Fitting a nanobody to a helical face of a gammaproteobacterial integrase

This site on an integrase from Gammaproteobacteria poses a problem of mixed chemistry. Its helices and loops put glutamates and arginines right beside hydrophobic side chains, so a binder has to cover greasy surface without leaving charges buried and unpaired. All structures and binding changes here are computed, with nothing measured at the bench.

Target sequence: MKPLLLEIHRITNGYARKGGKDNRAQQQRRMLAFGEFCIAQGAHSLGQVGGKHVIRYYRSEPMAELSDRTREAHYYALKQLWKLAEKQGCPPKPFTAERRQLPKQNR

Starting nanobody: QVQLVESGGGSVQAGGSLRLSCAASGSISSFNFLGWYRQAPGKQRELVAAIDFHGVIYYADFVKGRFTISRDNAKNTVYLQMNSLKPEDTAVYYCKAIKLILGSGGGAYRYWGQGTQVTVSS

Predicted starting complex, target first:
Amino acid sequence: MKPLLLEIHRITNGYARKGGKDNRAQQQRRMLAFGEFCIAQGAHSLGQVGGKHVIRYYRSEPMAELSDRTREAHYYALKQLWKLAEKQGCPPKPFTAERRQLPKQNR
Amino acid sequence: QVQLVESGGGSVQAGGSLRLSCAASGSISSFNFLGWYRQAPGKQRELVAAIDFHGVIYYADFVKGRFTISRDNAKNTVYLQMNSLKPEDTAVYYCKAIKLILGSGGGAYRYWGQGTQVTVSS
């Protein structure tokens, strides 16, 4: 297992094991999917991972083709990863497929 | 270069089932994303279902529990079990694989199959 994935497992296994029906184990898998993306970007540790990796992840071909709800689920997983990794702040929020500038509704 | 070959398409009545297969010429265990897309005449190609390297499964909203994606790494094959088929499921179904390129800043190899026709009659 690559070092970054080992690090993610190490800091998240306790969280994943205490999950209820909202499937903390599923959230851990989303964190690991992000970890695989970061490895492809050349990251070897969570210290090398930042907001730019998150933005690139949302725009990666698999993630960009998925629903807004799916990208949001990954965002919540990454929020939890930031917290467990004791990273500063929050990861960036995902874009929405419907997000573009529209005229105001009462026009 | 990896080749993907779809099979299992055909004609069925509404309410019927089909199982699509996507055989890869190489190992599928190394792909970061394996998925099924479909394209009906005059429409854009759309994602149906996908599975990633860590086993996270994604379904389009229109699937509504009717389809199940799975993989068999020993056979280098991805499956789409399609149940309760509706006429609006009529389309060419394509298999897609993505392998991220290490150190590329987000580059990826993309592989598409040639597609298999699914036709659902009323």
């Amino acid at each position: 297992m690559k070092p970054l994935l080992l690090e993610i497992h190490r800091i998240t296994n306790g969280y994943a094991r205490k999950g209820g029906k909202d499937n903390r184990a599923q959230q851990q898998r989303r964190m690991l999917a992000f970890g695989e993306f970061c490895i492809a970007q050349g990251a070897h540790s969570l210290g090398q991972v930042g907001g730019k990796h998150v933005i690139r992840y949302y725009r990666s071909e698999p993630m960009a083709e998925l629903s807004d709800r799916t990208r949001e689920a990954h965002y919540y997983a990454l929020k939890q990863l930031w917290k467990l990794a004791e990273k500063q702040g929050c990861p960036p929020k995902p874009f929405t497929a419907e997000r573009r500038q529209l005229p105001k509704q009462n026009r | 270069q990896v080749q993907l070959v779809e099979s299992g398409g055909g004609s069925v009545q509404a309410g019927g089932s089909l199982r699509l297969s996507c055989a890869a010429s190489g190992s599928i265990s190394s792909f970061n994303f394996l998925g099924w897309y479909r394209q009906a005449p005059g429409k854009q190609r759309e994602l149906v279902a996908a599975i990633d390297f860590h086993g996270v499964i994604y379904y389009a909203d229109f699937v509504k529990g009717r389809f199940t994606i799975s993989r068999d790494n020993a056979k280098n094959t991805v499956y789409l079990q399609m149940n309760s088929l509706k006429p609006e499921d009529t389309a060419v179904y394509y298999c897609k694989a993505i392998k991220l390129i290490l150190g590329s800043g987000g580059g990826a190899y993309r592989y598409w199959g040639q597609g298999t026709q699914v036709t659902v009659s009323s």

Numbering runs sequentially along each chain, with no antibody scheme. Each candidate mutates the baseline, the best binder so far, and is compared with it.

The first candidate is H54->Y. In CDR2, H54 lies against target L32, A33 and E36 and hydrogen bonds to E36. The variant is predicted to bind about as well. Tyrosine keeps all of this and reaches target R29, but binder F53 and L102 each lose contact, perhaps cancelling the gain. The baseline stays.

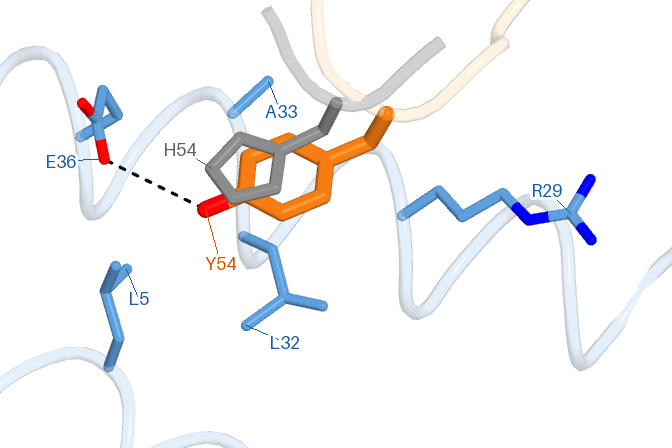
H54->Y near target R29, L32, A33 and E36, with the old side chain gray, the new one orange and target residues blue. Dashes in these pictures mark polar contacts in a single prediction; the discussion ignores those that don't recur across predictions.

Next is F33->W/G106->R. F33 in CDR1 rests on target P62, and G106 in CDR3 grazes target Q41. On a quick pass, the pair looks binding-neutral in the prediction. Tryptophan still sits on P62 and arginine only brushes Q41, so the extra bulk seems to find little to do. Neither is kept.

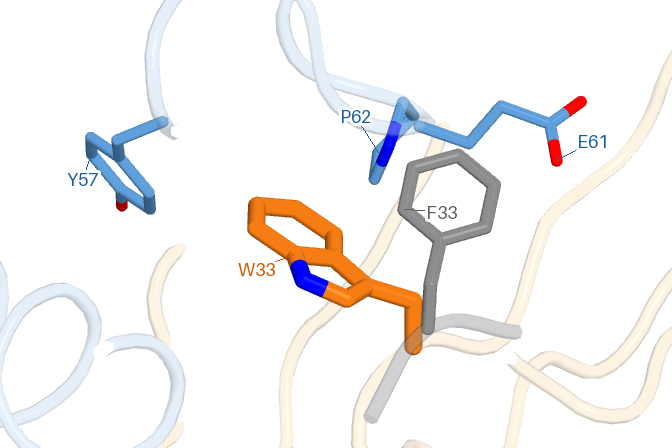
F33->W with target Y57, E61 and P62.

In Y58->N/K96->H/L100->I, Y58 of CDR2 starts on target L66, T70 and H74, hydrogen bonding to H74. In CDR3, K96 forms salt bridges with target E61 and E65, and L100 touches target F37 and A40. The variant shows poorer predicted binding and cannot be placed reliably. Losing an aromatic ring and a positive charge could both matter, but the effects are inseparable.

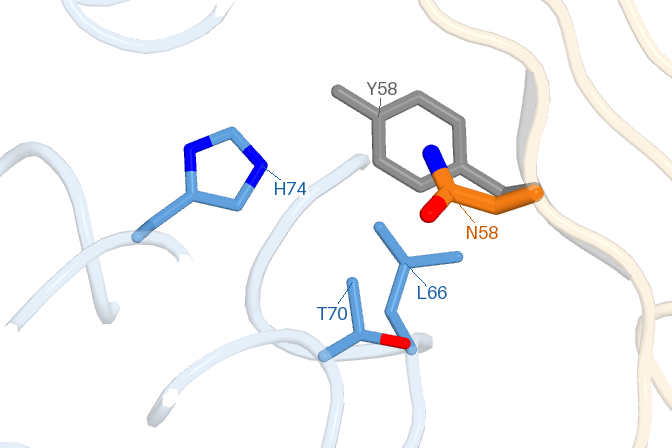
Y58->N overlaid on the baseline pose, with target L66, T70 and H74.

F53->I changes a CDR2 residue that leans on target E36. This is expected to leave the binder better able to bind. Isoleucine touches the same glutamate, so the contacts do not explain the gain. It enters the baseline.

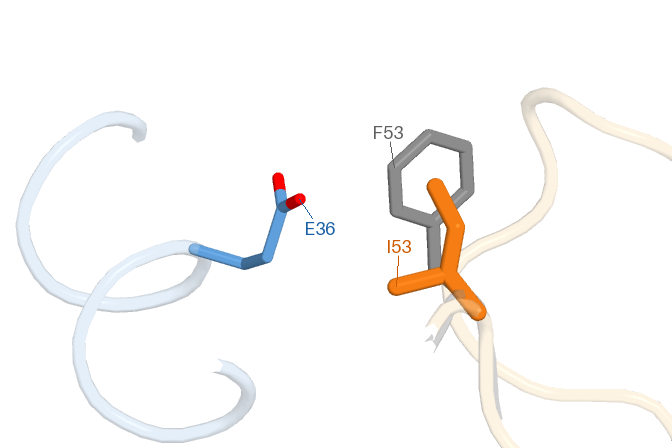
F53->I beside target E36.

G105->Y/G106->K/R110->L alters CDR3, where both glycines skim target Q41, G106 also skims F37, and R110 lies along target E61 in a salt bridge. The prediction is that this hurts binding badly. No dependable pose emerges. Leucine cannot pair with E61, and replacing glycines may restrict the loop, so the baseline stands.

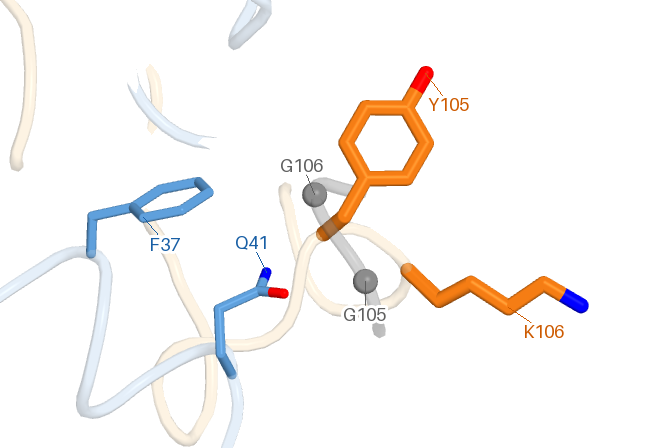
G105->Y/G106->K overlaid on the baseline pose, with target F37 and Q41.

G106->Y/R110->A revisits the glycine near target F37 and Q41 and the arginine paired with target E61. The variant shows poorer computed binding, again with an uncertain placement. Both this and the previous candidate remove R110, which suggests its salt bridge matters, though neither tests it alone.

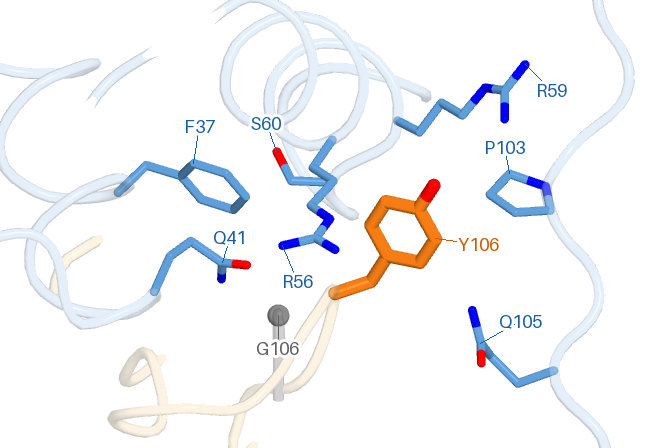
G106->Y with target F37, Q41, R56, R59 and S60.

G55->Y/V56->D/K96->Y replaces a CDR2 glycine just reaching target R29, a valine against target R29 and R30, and the lysine bridging target E61 and E65. The binder is predicted to be much less able to bind, and its pose is unresolved. Aspartate might seem a natural partner for arginines, but any benefit may be swamped by losing the lysine or the flexible glycine.

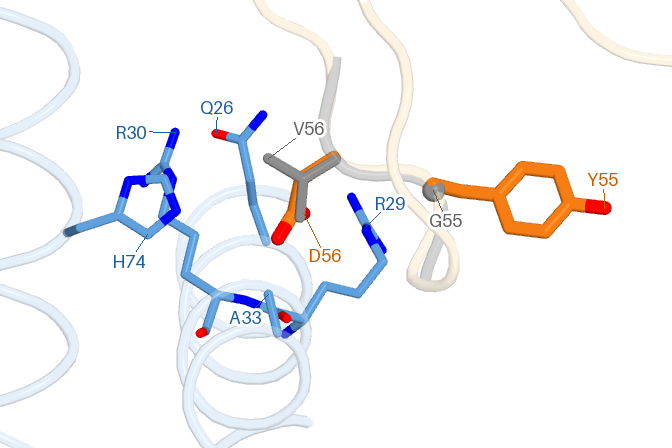
G55->Y/V56->D overlaid on the baseline pose, with target R29, R30 and A33.

I53->R swaps the isoleucine resting on target E36. The modelled effect is binding-neutral. Arginine makes a salt bridge to E36, and binder N32 gains a hydrogen bond to it, but K96 loses its bridge to target E65 and L100 leaves target F37. The trade apparently evens out, and I53 stays.

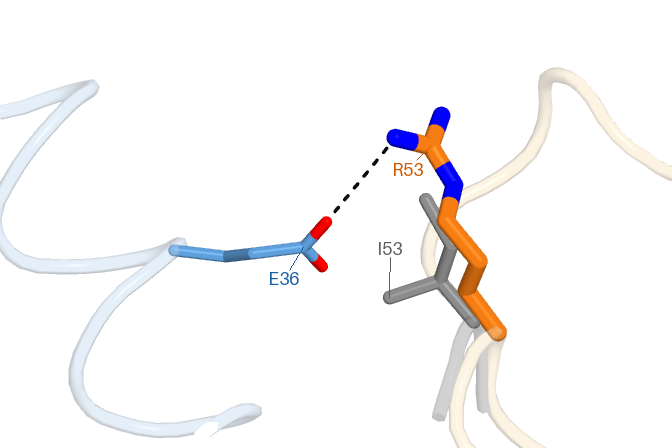
I53->R beside target E36.

I98->Y enlarges a CDR3 residue touching target E61. The variant shows essentially unchanged predicted binding. Tyrosine hydrogen bonds to the E61 backbone and reaches P62, while the binder loses the Y58 hydrogen bond to target H74 and the K96 bridge to target E65. This looks like another even exchange, and it is not kept.

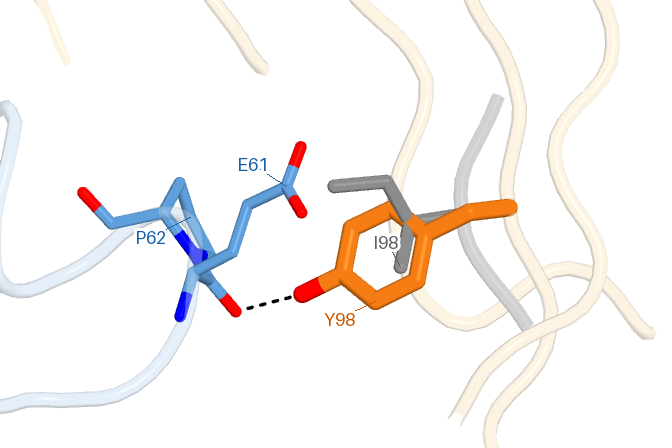
I98->Y with target E61 and P62.

In D52->I/G106->L, both old residues are marginal: D52 in CDR2 grazes target A33, and G106 grazes target F37 and Q41. The pair is expected to improve binding. I52 meets target L66, which binder L47 lets go, and L106 lies against target R56, R59 and S60. Leucine probably suits the hydrocarbon stems of those arginines. Both mutations carry forward.

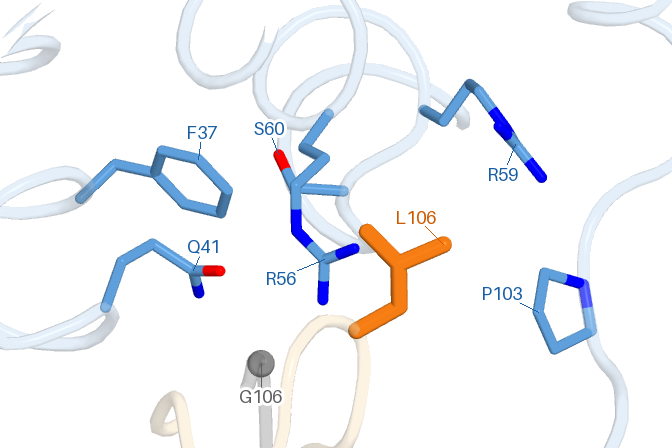
G106->L with target F37, Q41, R56, R59 and S60.

I101->F/L102->R/A108->P targets CDR3, where L102 sits on target A40, I101 only brushes it, and A108 brushes target E61. In the prediction, this hurts binding severely. R102 touches target I39 but lands close to target K2, a likely repulsion. F101 adds little, and P108 makes no lasting contact and may stiffen the loop. All are dropped.

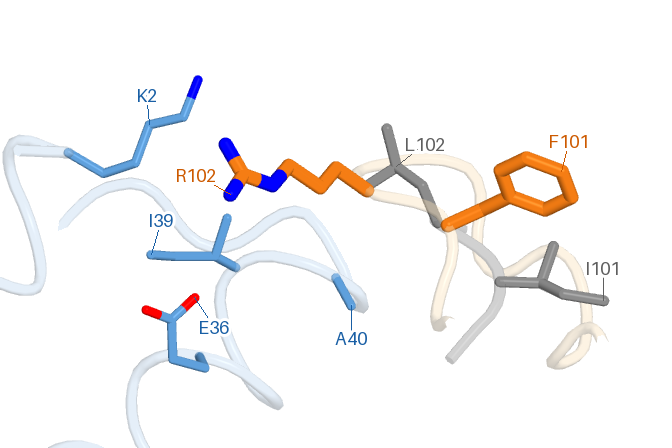
I101->F/L102->R with target K2, I39 and A40.

N32->H/I53->F/G107->E changes a CDR1 asparagine at the fringe of target E36 and P62, the isoleucine on target A33 and E36, and a CDR3 glycine with no steady partner. The variant shows much better predicted binding. F53 now spans target A33, E36, F37, Y57 and P62, while H32 stays peripheral and E107 finds no stable contact. The ring is the tempting explanation, but isoleucine beat it earlier, so its value probably depends on the surrounding mutations. All three join the baseline.

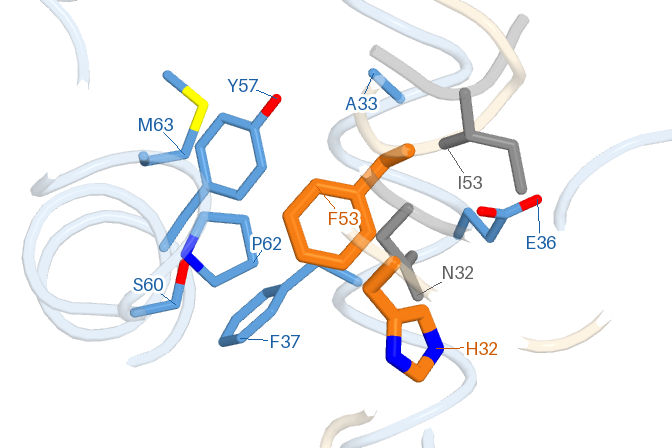
N32->H/I53->F with target A33, E36, F37, Y57 and P62.

F53->L/I98->F/S104->N replaces that broadly seated ring, the isoleucine on target E61 and P62, and a CDR3 serine skimming target Q41 and R56. This is predicted to leave the binder far less able to bind. L53 no longer reaches target Y57, F98 keeps the same partners, and binder I52 loses target L66. A new backbone hydrogen bond between N104 and target R56 apparently cannot compensate.

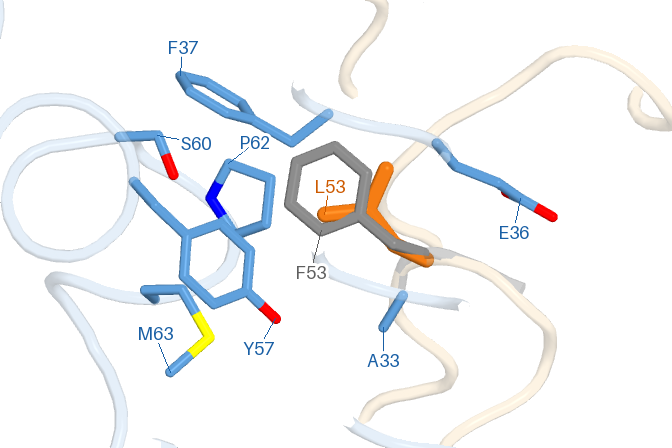
F53->L with target A33, E36, F37, Y57 and P62.

In H32->V/I52->M/V56->Y, H32 starts near target E36, A40 and P62, I52 on target L66, and V56 on target R29. The computed result is a heavy loss of binding. V32 only grazes P62, but M52 adds target P62 and M63, and Y56 adds target H74 and a hydrogen bond to R30. The larger side chains may shift the binder, since its G103 loses a backbone hydrogen bond to target A40.

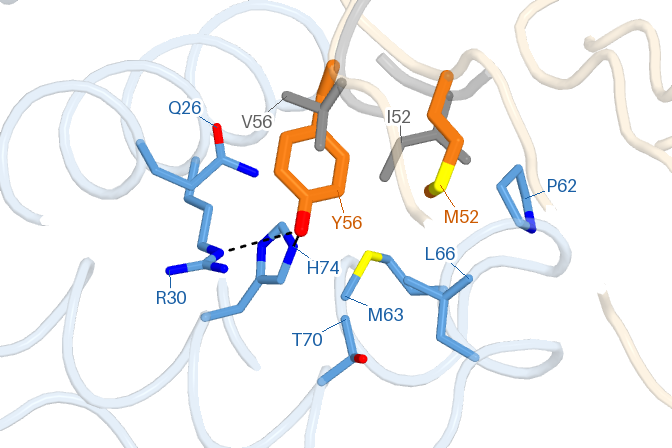
I52->M/V56->Y with target R30, P62, M63, L66 and H74.

F53->L/L102->I/S104->N again changes the ring that reaches target Y57 and the serine near target Q41 and R56, now with the leucine on target A40. The variant shows poorer predicted binding. I102 keeps A40 and N104 again bonds to R56, while L53 again misses Y57. That points to the ring, although N104 is also common to both candidates.

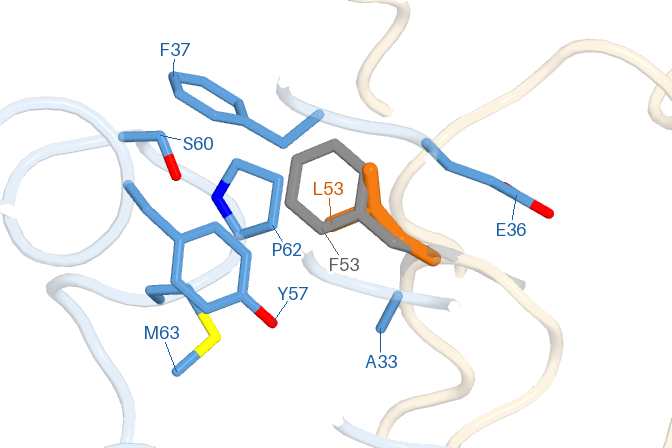
F53->L among target A33, F37, Y57 and P62.

F33->W/Y58->V alters the phenylalanine on target P62 and E65 and the tyrosine on target L66 and T70. The binder is expected to be much less able to bind. W33 retains only P62, and V58 only L66. Tryptophan was tolerated earlier, which casts suspicion on the shorter residue at 58, but that was a different baseline.

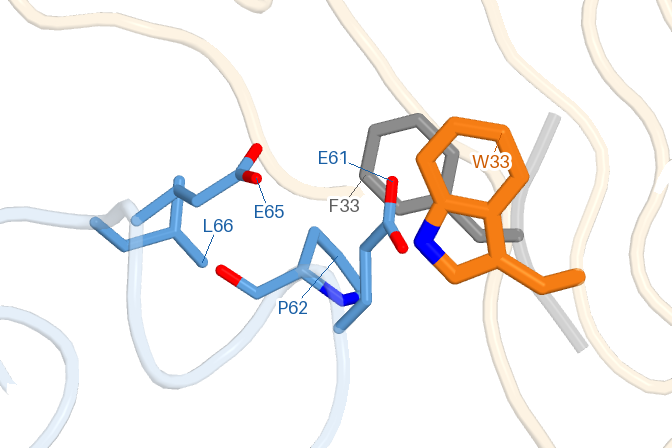
F33->W with target E61, P62, E65 and L66.

In L102->F/G105->E, L102 rests on target A40 and G105 makes a backbone hydrogen bond with target Q41. The pair seems to hurt binding in the prediction. F102 spreads onto target F37 and Q41, but E105 has no steady contact and binder G103 loses its bond to A40. The loop's backbone fit may be worth more than the added surface.

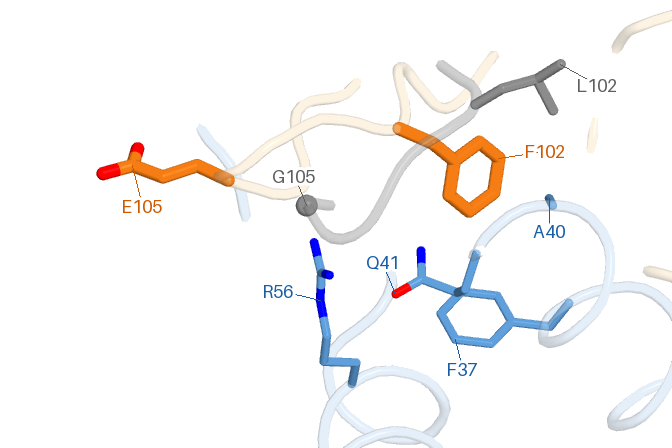
L102->F/G105->E with target F37, A40 and Q41.

L106->G removes a side chain now lying against target F37, R56, R59 and S60. The variant shows poorer predicted binding. Glycine merely grazes target Q41, and binder G103 and G105 both lose their hydrogen bonds to Q41. This single mutation isolates the leucine's contribution and suggests that it also holds the loop in place. L106 stays.

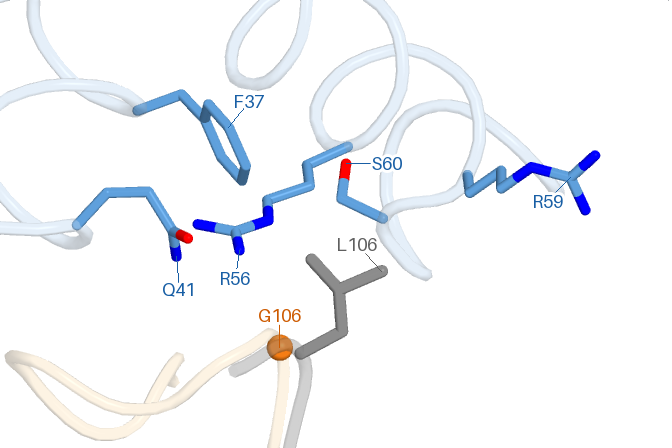
L106->G with target F37, Q41, R56, R59 and S60.

The best design overall carries N32->H/D52->I/G106->L/G107->E, with position 53 back at phenylalanine. It is predicted to bind far better than the start, with a confidently modelled interface.

Final nanobody: QVQLVESGGGSVQAGGSLRLSCAASGSISSFHFLGWYRQAPGKQRELVAAIIFHGVIYYADFVKGRFTISRDNAKNTVYLQMNSLKPEDTAVYYCKAIKLILGSGLEAYRYWGQGTQVTVSS

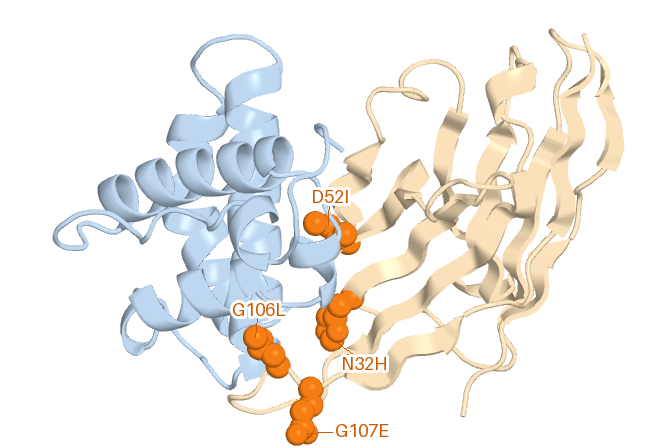
The final complex, with the target pale blue, the binder pale orange and side chains that differ from the start as orange spheres.

For this target, the predictions favor hydrophobic contacts supported by well-placed positive charges. The clearest case is leucine at binder 106, against target F37 and the R56, R59 and S60 patch. In the final setting they also favor phenylalanine at 53, reaching target F37, Y57 and P62, with I52 and Y58 covering target L66 and F33 on target P62. Binder K96 and R110 supply the charge for target E61 and E65. In CDR3, leucines at 100 and 102 cover target F37 and A40, while glycines at 103 and 105 offer backbone hydrogen bonds around target A40 and Q41.

The predictions argue against removing those positive charges, shrinking 58, putting arginine at 102 near target K2, or disturbing the glycine-rich loop's fit, though each of these warnings comes from combined mutations. They also give no reward for a new salt bridge or hydrogen bond that costs existing contacts elsewhere.